Substitutions in a nanobody designed against a bacterial DUF2442 protein

The target was a bacterial DUF2442 domain-containing protein, possibly represented here by a single domain. Its site consisted mostly of loops, with some helix and strand, and combined nonpolar side chains with several acidic ones.

Target sequence: MIPKVIEIKPLEGYRLWLRFHDGTSGTVDLSAELWGPMFEPLKDKNLFAQATIDPELETVTWPNGADLAPEFLYQQTVQS

Starting nanobody sequence: EVQLQESGGGLVQAGGSLRLSCAASGSISDIYVMGWYRQAPGKQREVVAVIVDNGRTFYVDSVKGRFTISRDNAKNTVYLQMNSLKPEDTAVYYCNVVLRSRRREAEWGKGTLVTVSS

In silico complex, binder last:
Amino acid sequence: MIPKVIEIKPLEGYRLWLRFHDGTSGTVDLSAELWGPMFEPLKDKNLFAQATIDPELETVTWPNGADLAPEFLYQQTVQS
Amino acid sequence: EVQLQESGGGLVQAGGSLRLSCAASGSISDIYVMGWYRQAPGKQREVVAVIVDNGRTFYVDSVKGRFTISRDNAKNTVYLQMNSLKPEDTAVYYCNVVLRSRRREAEWGKGTLVTVSS
């Protein structure tokens, strides 16, 4: 079972509010994930705020091609 | 293993233009993202522009409207057209590639120096 992200709201402090297919929702802090060539550019708050839902992957993506596993986001959401 | 060959750097007056090229070869079966980064003396390496295999692009704000990234997927080559160059664009420019199978890592070129004189 792969979780599906259905709603996203970028927040300050490198955080996203997310809602999943099963109604689970919450805030994830991504500040520790901003490393490596695809994710370090997201330290630019303007780029970070452009997070959207990729309709094919049904998860978070950014304009530079960075994306995150929906299972990871779901785990972070339920643990928050 | 992936090899990257950069070219096109040099000395140019402010307001001038340069075009950088970077060709990838070797084990390159699934290049996902190609990009240009730069490092000025005493500063950390920063992203300049990236292009995804579906054509999406990203630019850092300081170069928007002046720089254009493009790629030729058949040649596995990425280009950076740099117009309206400013002295603050002076840096060593590195290309990189990110493979779809290893998206937390990149293969880096050796860099090409761009110097913009005032």

All structures and changes in binding were computed, and none was confirmed by measurement. Residues were numbered sequentially along each chain, without an antibody numbering scheme, and belong to the nanobody unless identified as the target's.

In the starting model, CDR1 met target M38 and G65, CDR2 lay against target L47 and N64, and CDR3 reached target E33, W35, P37, M38, F39 and D67. Framework residues touched target P37 and P41. Each candidate was made from, and compared with, the best design up to that point, called the template.

Candidate 1. The prediction for F58Y was that binding went up. In CDR2, F58 had rested against target L47 and N64, and tyrosine kept both contacts while also reaching target P63. Retaining the aromatic ring and extending it by a hydroxyl probably let the residue cover more of this surface. The candidate became the template.

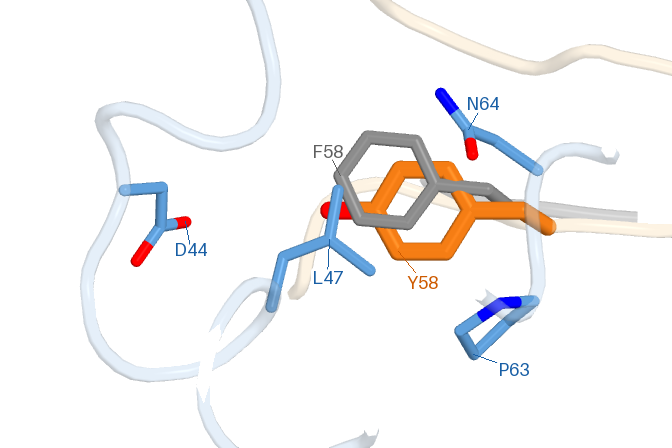
F58Y is shown with the old side chain in gray, the new one in orange, and target D44, L47, P63 and N64 in blue. Each close-up shows one of several predicted models, with close polar atoms joined by dashes; only those that persist from model to model count as bonds in the text.

Candidate 2. When R104I was introduced into the template, predicted binding declined sharply. This CDR3 arginine had formed a salt bridge with target E33, hydrogen-bonded to the backbone of target E33 and W35, and lain against target W35 and F39. Isoleucine lacks the charge, the side-chain donors and the reach for this combination, which probably explains why the variant could not be placed reliably. R104 was retained.

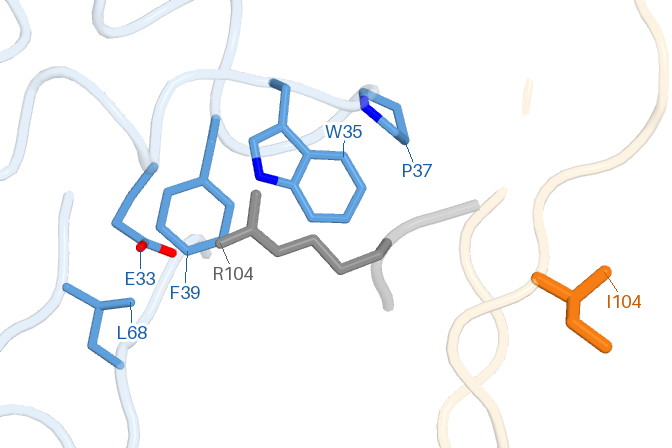
R104I is shown with target E33, W35, P37, F39 and L68.

Candidate 3. With V50L, predicted binding went down steeply. V50, in CDR2, had sat against target N64, whereas the leucine variant gave no dependable model of the complex. Leucine is only one carbon larger but branches farther from the backbone, so the result suggested a close fit with little spare room. The template was unchanged.

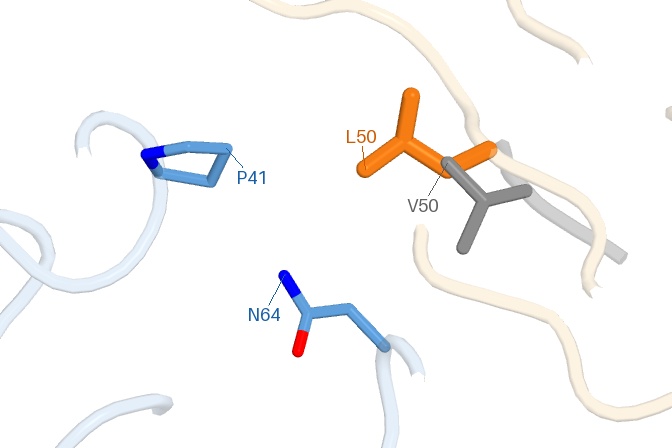
V50L is shown with target P41 and N64.

Candidate 4. The R56I/E105R variant appeared, by computation, to bind far less strongly than the template. R56 in CDR2 had hydrogen-bonded to the backbone of target P63, while E105 in CDR3 had only grazed target P37. No reliable binding arrangement emerged. Loss of the arginine's hydrogen bond was a plausible cause, but the charge reversal at position 105 could also have contributed. Neither substitution was kept.

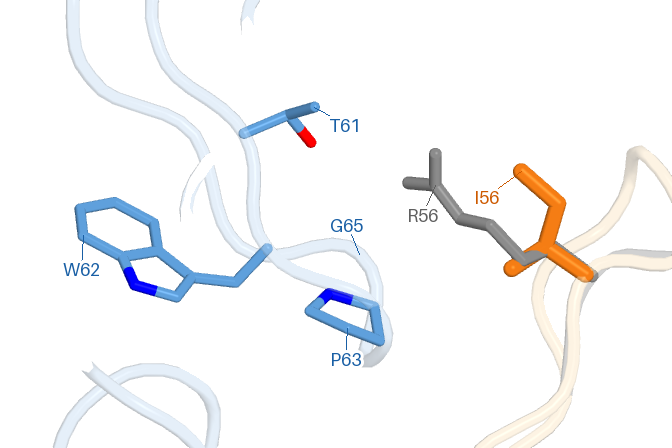
R56I is shown with target T61, W62, P63 and G65.

Candidate 5. For R103I, the prediction was stronger binding. The CDR3 arginine gave up a salt bridge with target D67, and isoleucine lightly brushed target M38, F39, G65, A66 and D67. Framework Y37 and W108 also gained nonpolar contact with target P37. A compact hydrophobic residue beside the methionine and phenylalanine may have let the nanobody settle closer, outweighing the lost charge pair. R103I was carried forward.

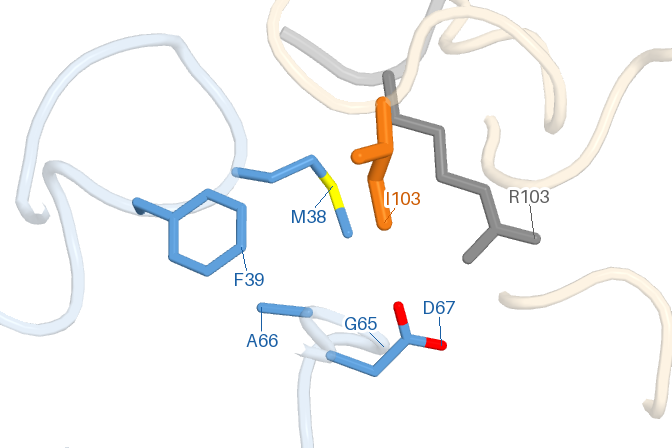
R103I is shown with target M38, F39, G65, A66 and D67.

Candidate 6. When Y58Q and A106L were introduced together, predicted binding fell markedly. Y58 had covered target L47, P63 and N64, and A106 in CDR3 had lain against target P37. The variant's position on the target was uncertain. Glutamine removed a broad aromatic face, while leucine added bulk where a methyl group had already made contact, and either could have been responsible. The pair was discarded.

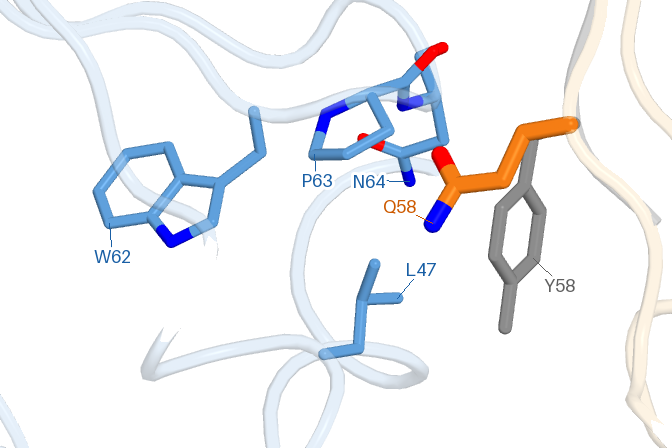
Y58Q is shown with target L47, W62, P63 and N64.

Candidate 7. With V50Y and R56M, computed binding dropped sharply. The valine had contacted target N64 and the arginine had bonded to the backbone of target P63, but the variant yielded no trustworthy complex. Tyrosine may have crowded a position that had not accommodated leucine, and methionine, though long, cannot donate the arginine's hydrogen bond. The effects were not separated, and the template stood.

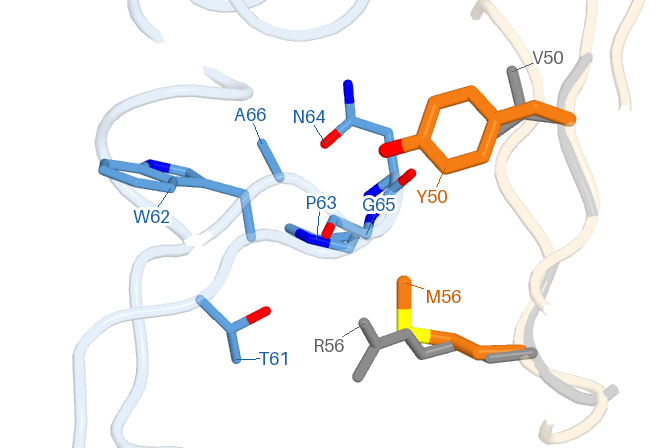
R56M and V50Y are shown with target T61, W62, P63, N64, G65 and A66.

Candidate 8. The V33F/R56T variant was predicted to bind much more weakly than the template. V33 in CDR1 had rested against target M38, and R56 had supplied its hydrogen bond to the target P63 backbone. The variant could not be positioned with confidence. A phenyl ring may have been too large beside the methionine, or threonine too short to replace the arginine. Both substitutions were dropped.

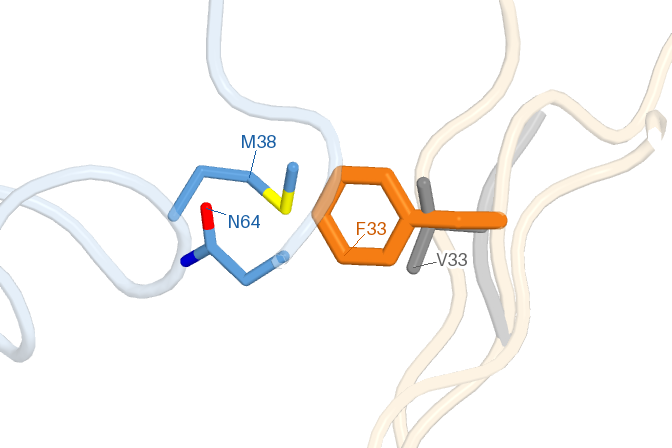
V33F is shown with target M38 and N64.

Candidate 9. The prediction for N54D with T57I, both in CDR2, was a gain in binding. Position 54 made no persistent target contact before or after, and position 57 only skimmed target P63 in both models, so their own contacts did not explain the result. Nearby R56, however, moved its backbone hydrogen bond from target P63 to target W62, suggesting an indirect adjustment of the loop. Both substitutions entered the template, with neither credited individually.

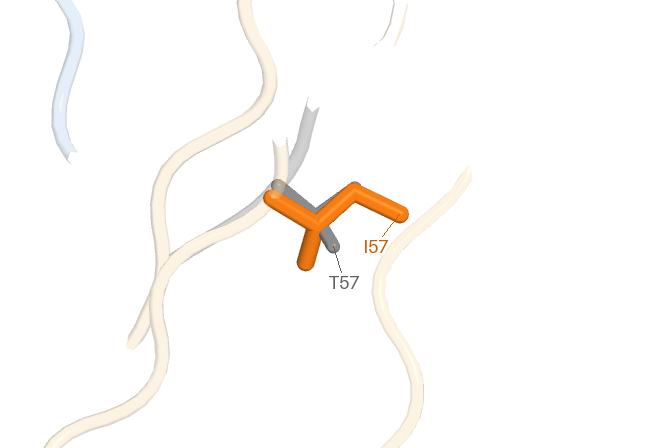
T57I is shown, with no target residue close enough to be drawn.

Candidate 10. When V98W was introduced, predicted binding declined steeply. V98 in CDR3 had sat against target M38, and the tryptophan variant had no well-defined placement. Both residues are hydrophobic, so the likelier difficulty was size, with the indole exceeding the space beside the methionine. Valine was kept.

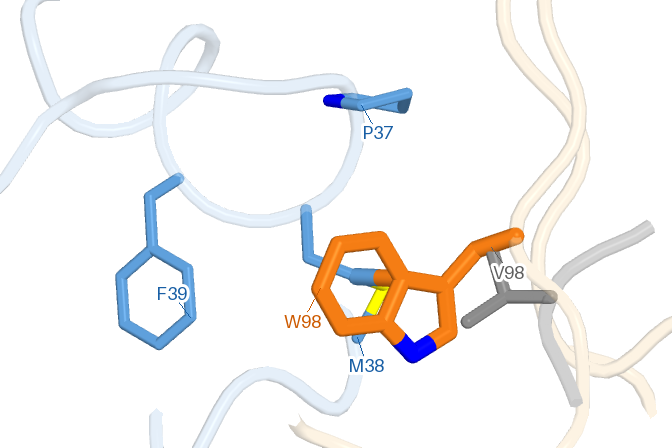
V98W is shown with target P37, M38 and F39.

Candidate 11. With V33A, modelled binding went down by a wide margin. Alanine did not maintain the valine's contact with target M38, the nanobody shifted on the target, and V50 lost its contact with target N64. The two methyl groups removed had apparently helped seat the wider interface. The template retained V33.

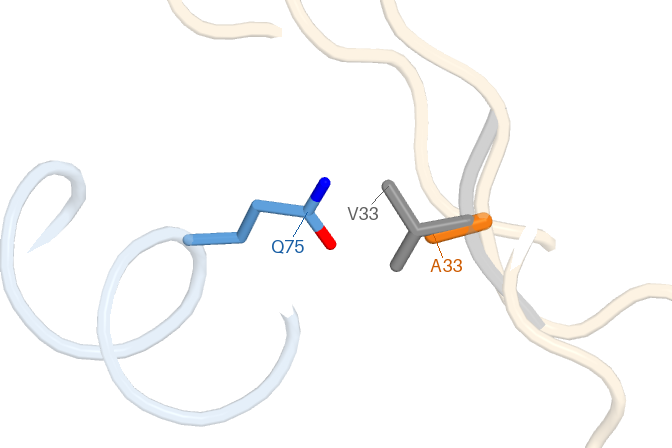
V33A is shown with target Q75.

Candidate 12. The R56T variant appeared in the predictions to bind far less strongly than the template. By this stage, R56 hydrogen-bonded to target T61 and to the backbone of target W62, and its replacement left no credible complex. Tested alone, the substitution suggested a need for a long hydrogen-bond donor, consistent with the earlier paired variants containing isoleucine, methionine or threonine here. It was not adopted.

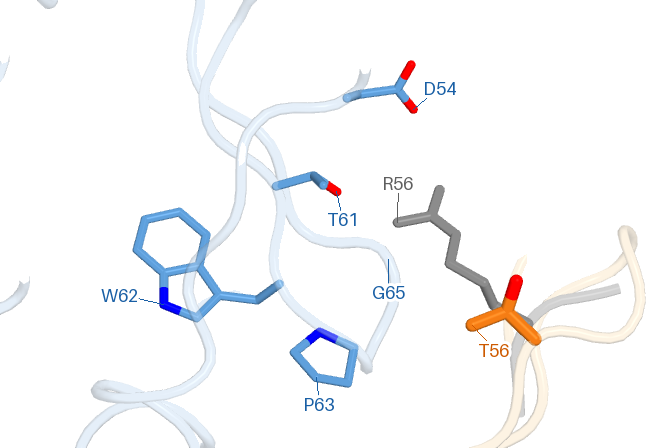
R56T is shown with target D54, T61, W62, P63 and G65.

Candidate 13. For Y58R, the prediction was a large loss of binding. Tyrosine had spanned target L47, P63 and N64, whereas the arginine variant found no reliable position. A flexible, charged side chain was probably a poor substitute for a rigid ring over the leucine and proline, even with acidic target D44 nearby. Y58 remained.

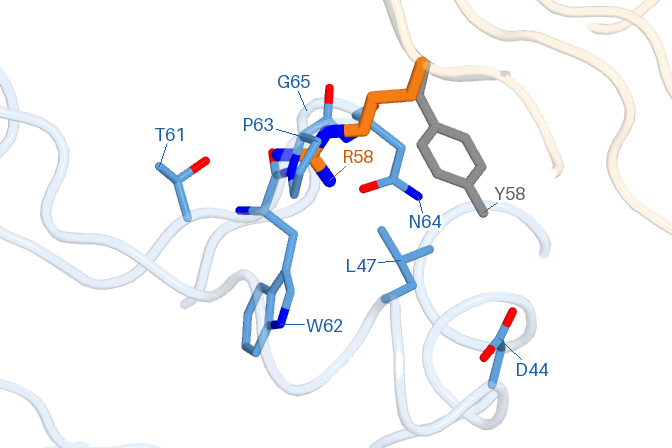
Y58R is shown with target D44, L47, T61, W62, P63, N64 and G65.

Candidate 14. When Y58F and A106I were combined, computed binding fell sharply. The tyrosine had contacted target L47, P63 and N64, and the alanine target P37, but the variant's binding mode was unresolved. Phenylalanine had been accommodated in the starting design, which cast suspicion on the bulkier residue at position 106. However, reversal of the earlier F58Y gain could also have contributed. The template was unchanged.

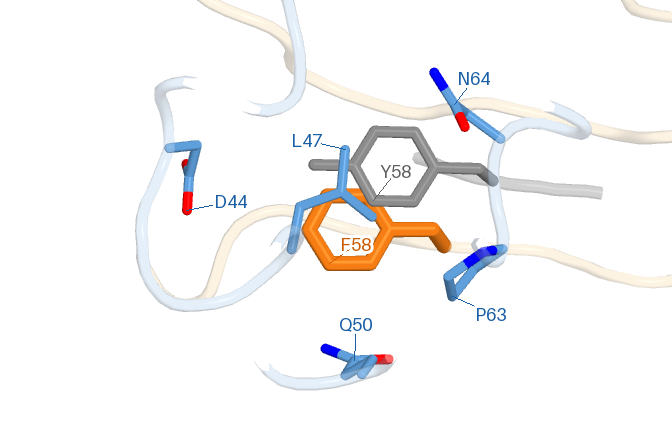
Y58F is shown with target D44, L47, Q50, P63 and N64.

Candidate 15. With Y32F and Y58S, predicted binding went down substantially. Y32 in CDR1 had lain against target G65 and hydrogen-bonded to its backbone, while Y58 had covered target L47, P63 and N64. No dependable complex was obtained. One substitution removed a hydroxyl and the other an entire ring, and either loss might have loosened the interface. Neither was carried forward.

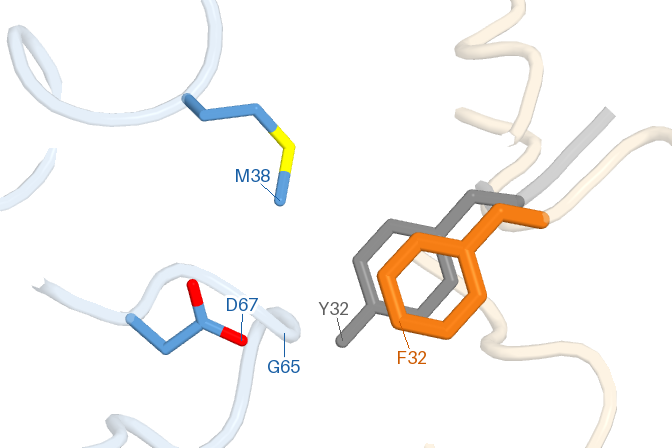
Y32F is shown with target M38, G65 and D67.

Candidate 16. The I28T/Y32K variant was predicted to bind more strongly than the template. Position 28 in CDR1 had no lasting target contact in either form. K32 preserved both the contact with target G65 and the hydrogen bond to its backbone, and added a salt bridge with target D67, the former partner of R103. I103 also settled against target F39. The new charge pair was a plausible source of the gain, although Y32K was not tested alone. Both substitutions joined the template.

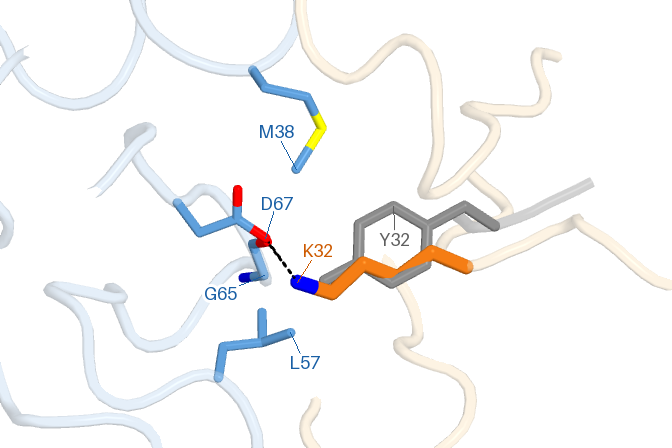
Y32K is shown with target M38, L57, G65 and D67.

Candidate 17. For L99N, the prediction was essentially unchanged binding. Neither leucine nor asparagine made steady contact with the target from this CDR3 position, which probably explains why the change in polarity mattered little. The template kept L99.

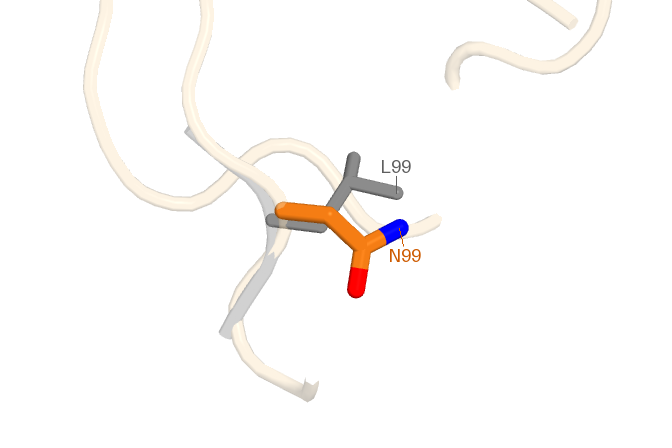
L99N is shown, with no target residue near enough to be drawn.

The best design overall was candidate 16, carrying I28T, Y32K, N54D, T57I, F58Y and R103I. Its interface was modelled with confidence, and its predicted binding was far stronger than that of the starting nanobody.

Final nanobody sequence: EVQLQESGGGLVQAGGSLRLSCAASGSTSDIKVMGWYRQAPGKQREVVAVIVDDGRIYYVDSVKGRFTISRDNAKNTVYLQMNSLKPEDTAVYYCNVVLRSRIREAEWGKGTLVTVSS

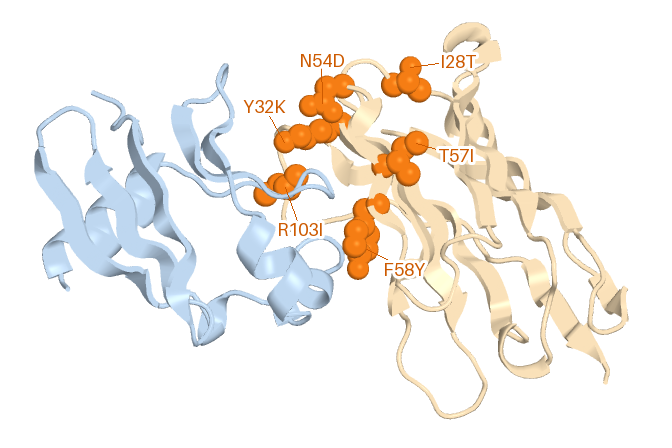
The whole final complex is shown with the target in pale blue, the nanobody in pale orange, and side chains that differ from the start as orange spheres.

Taken together, the predictions favored long, positively charged hydrogen-bond donors at three positions: R104 at target E33 and W35, R56 at target T61 and W62, and K32 at target G65 and D67, the last supported only as part of a pair. They also favored compact nonpolar residues, with V33 and V98 against target M38, V50 against target N64, and I103 against target M38 and F39. An aromatic ring, preferably tyrosine, suited position 58 over target L47 and N64, while A106, Y37 and W108 surrounded target P37.

The predictions argued against replacing R56 or R104 with shorter, uncharged residues, enlarging V50 or V98, shrinking V33, or removing the ring at position 58. Added bulk at positions 33 and 106 was also suspect, although it was tested only alongside other substitutions.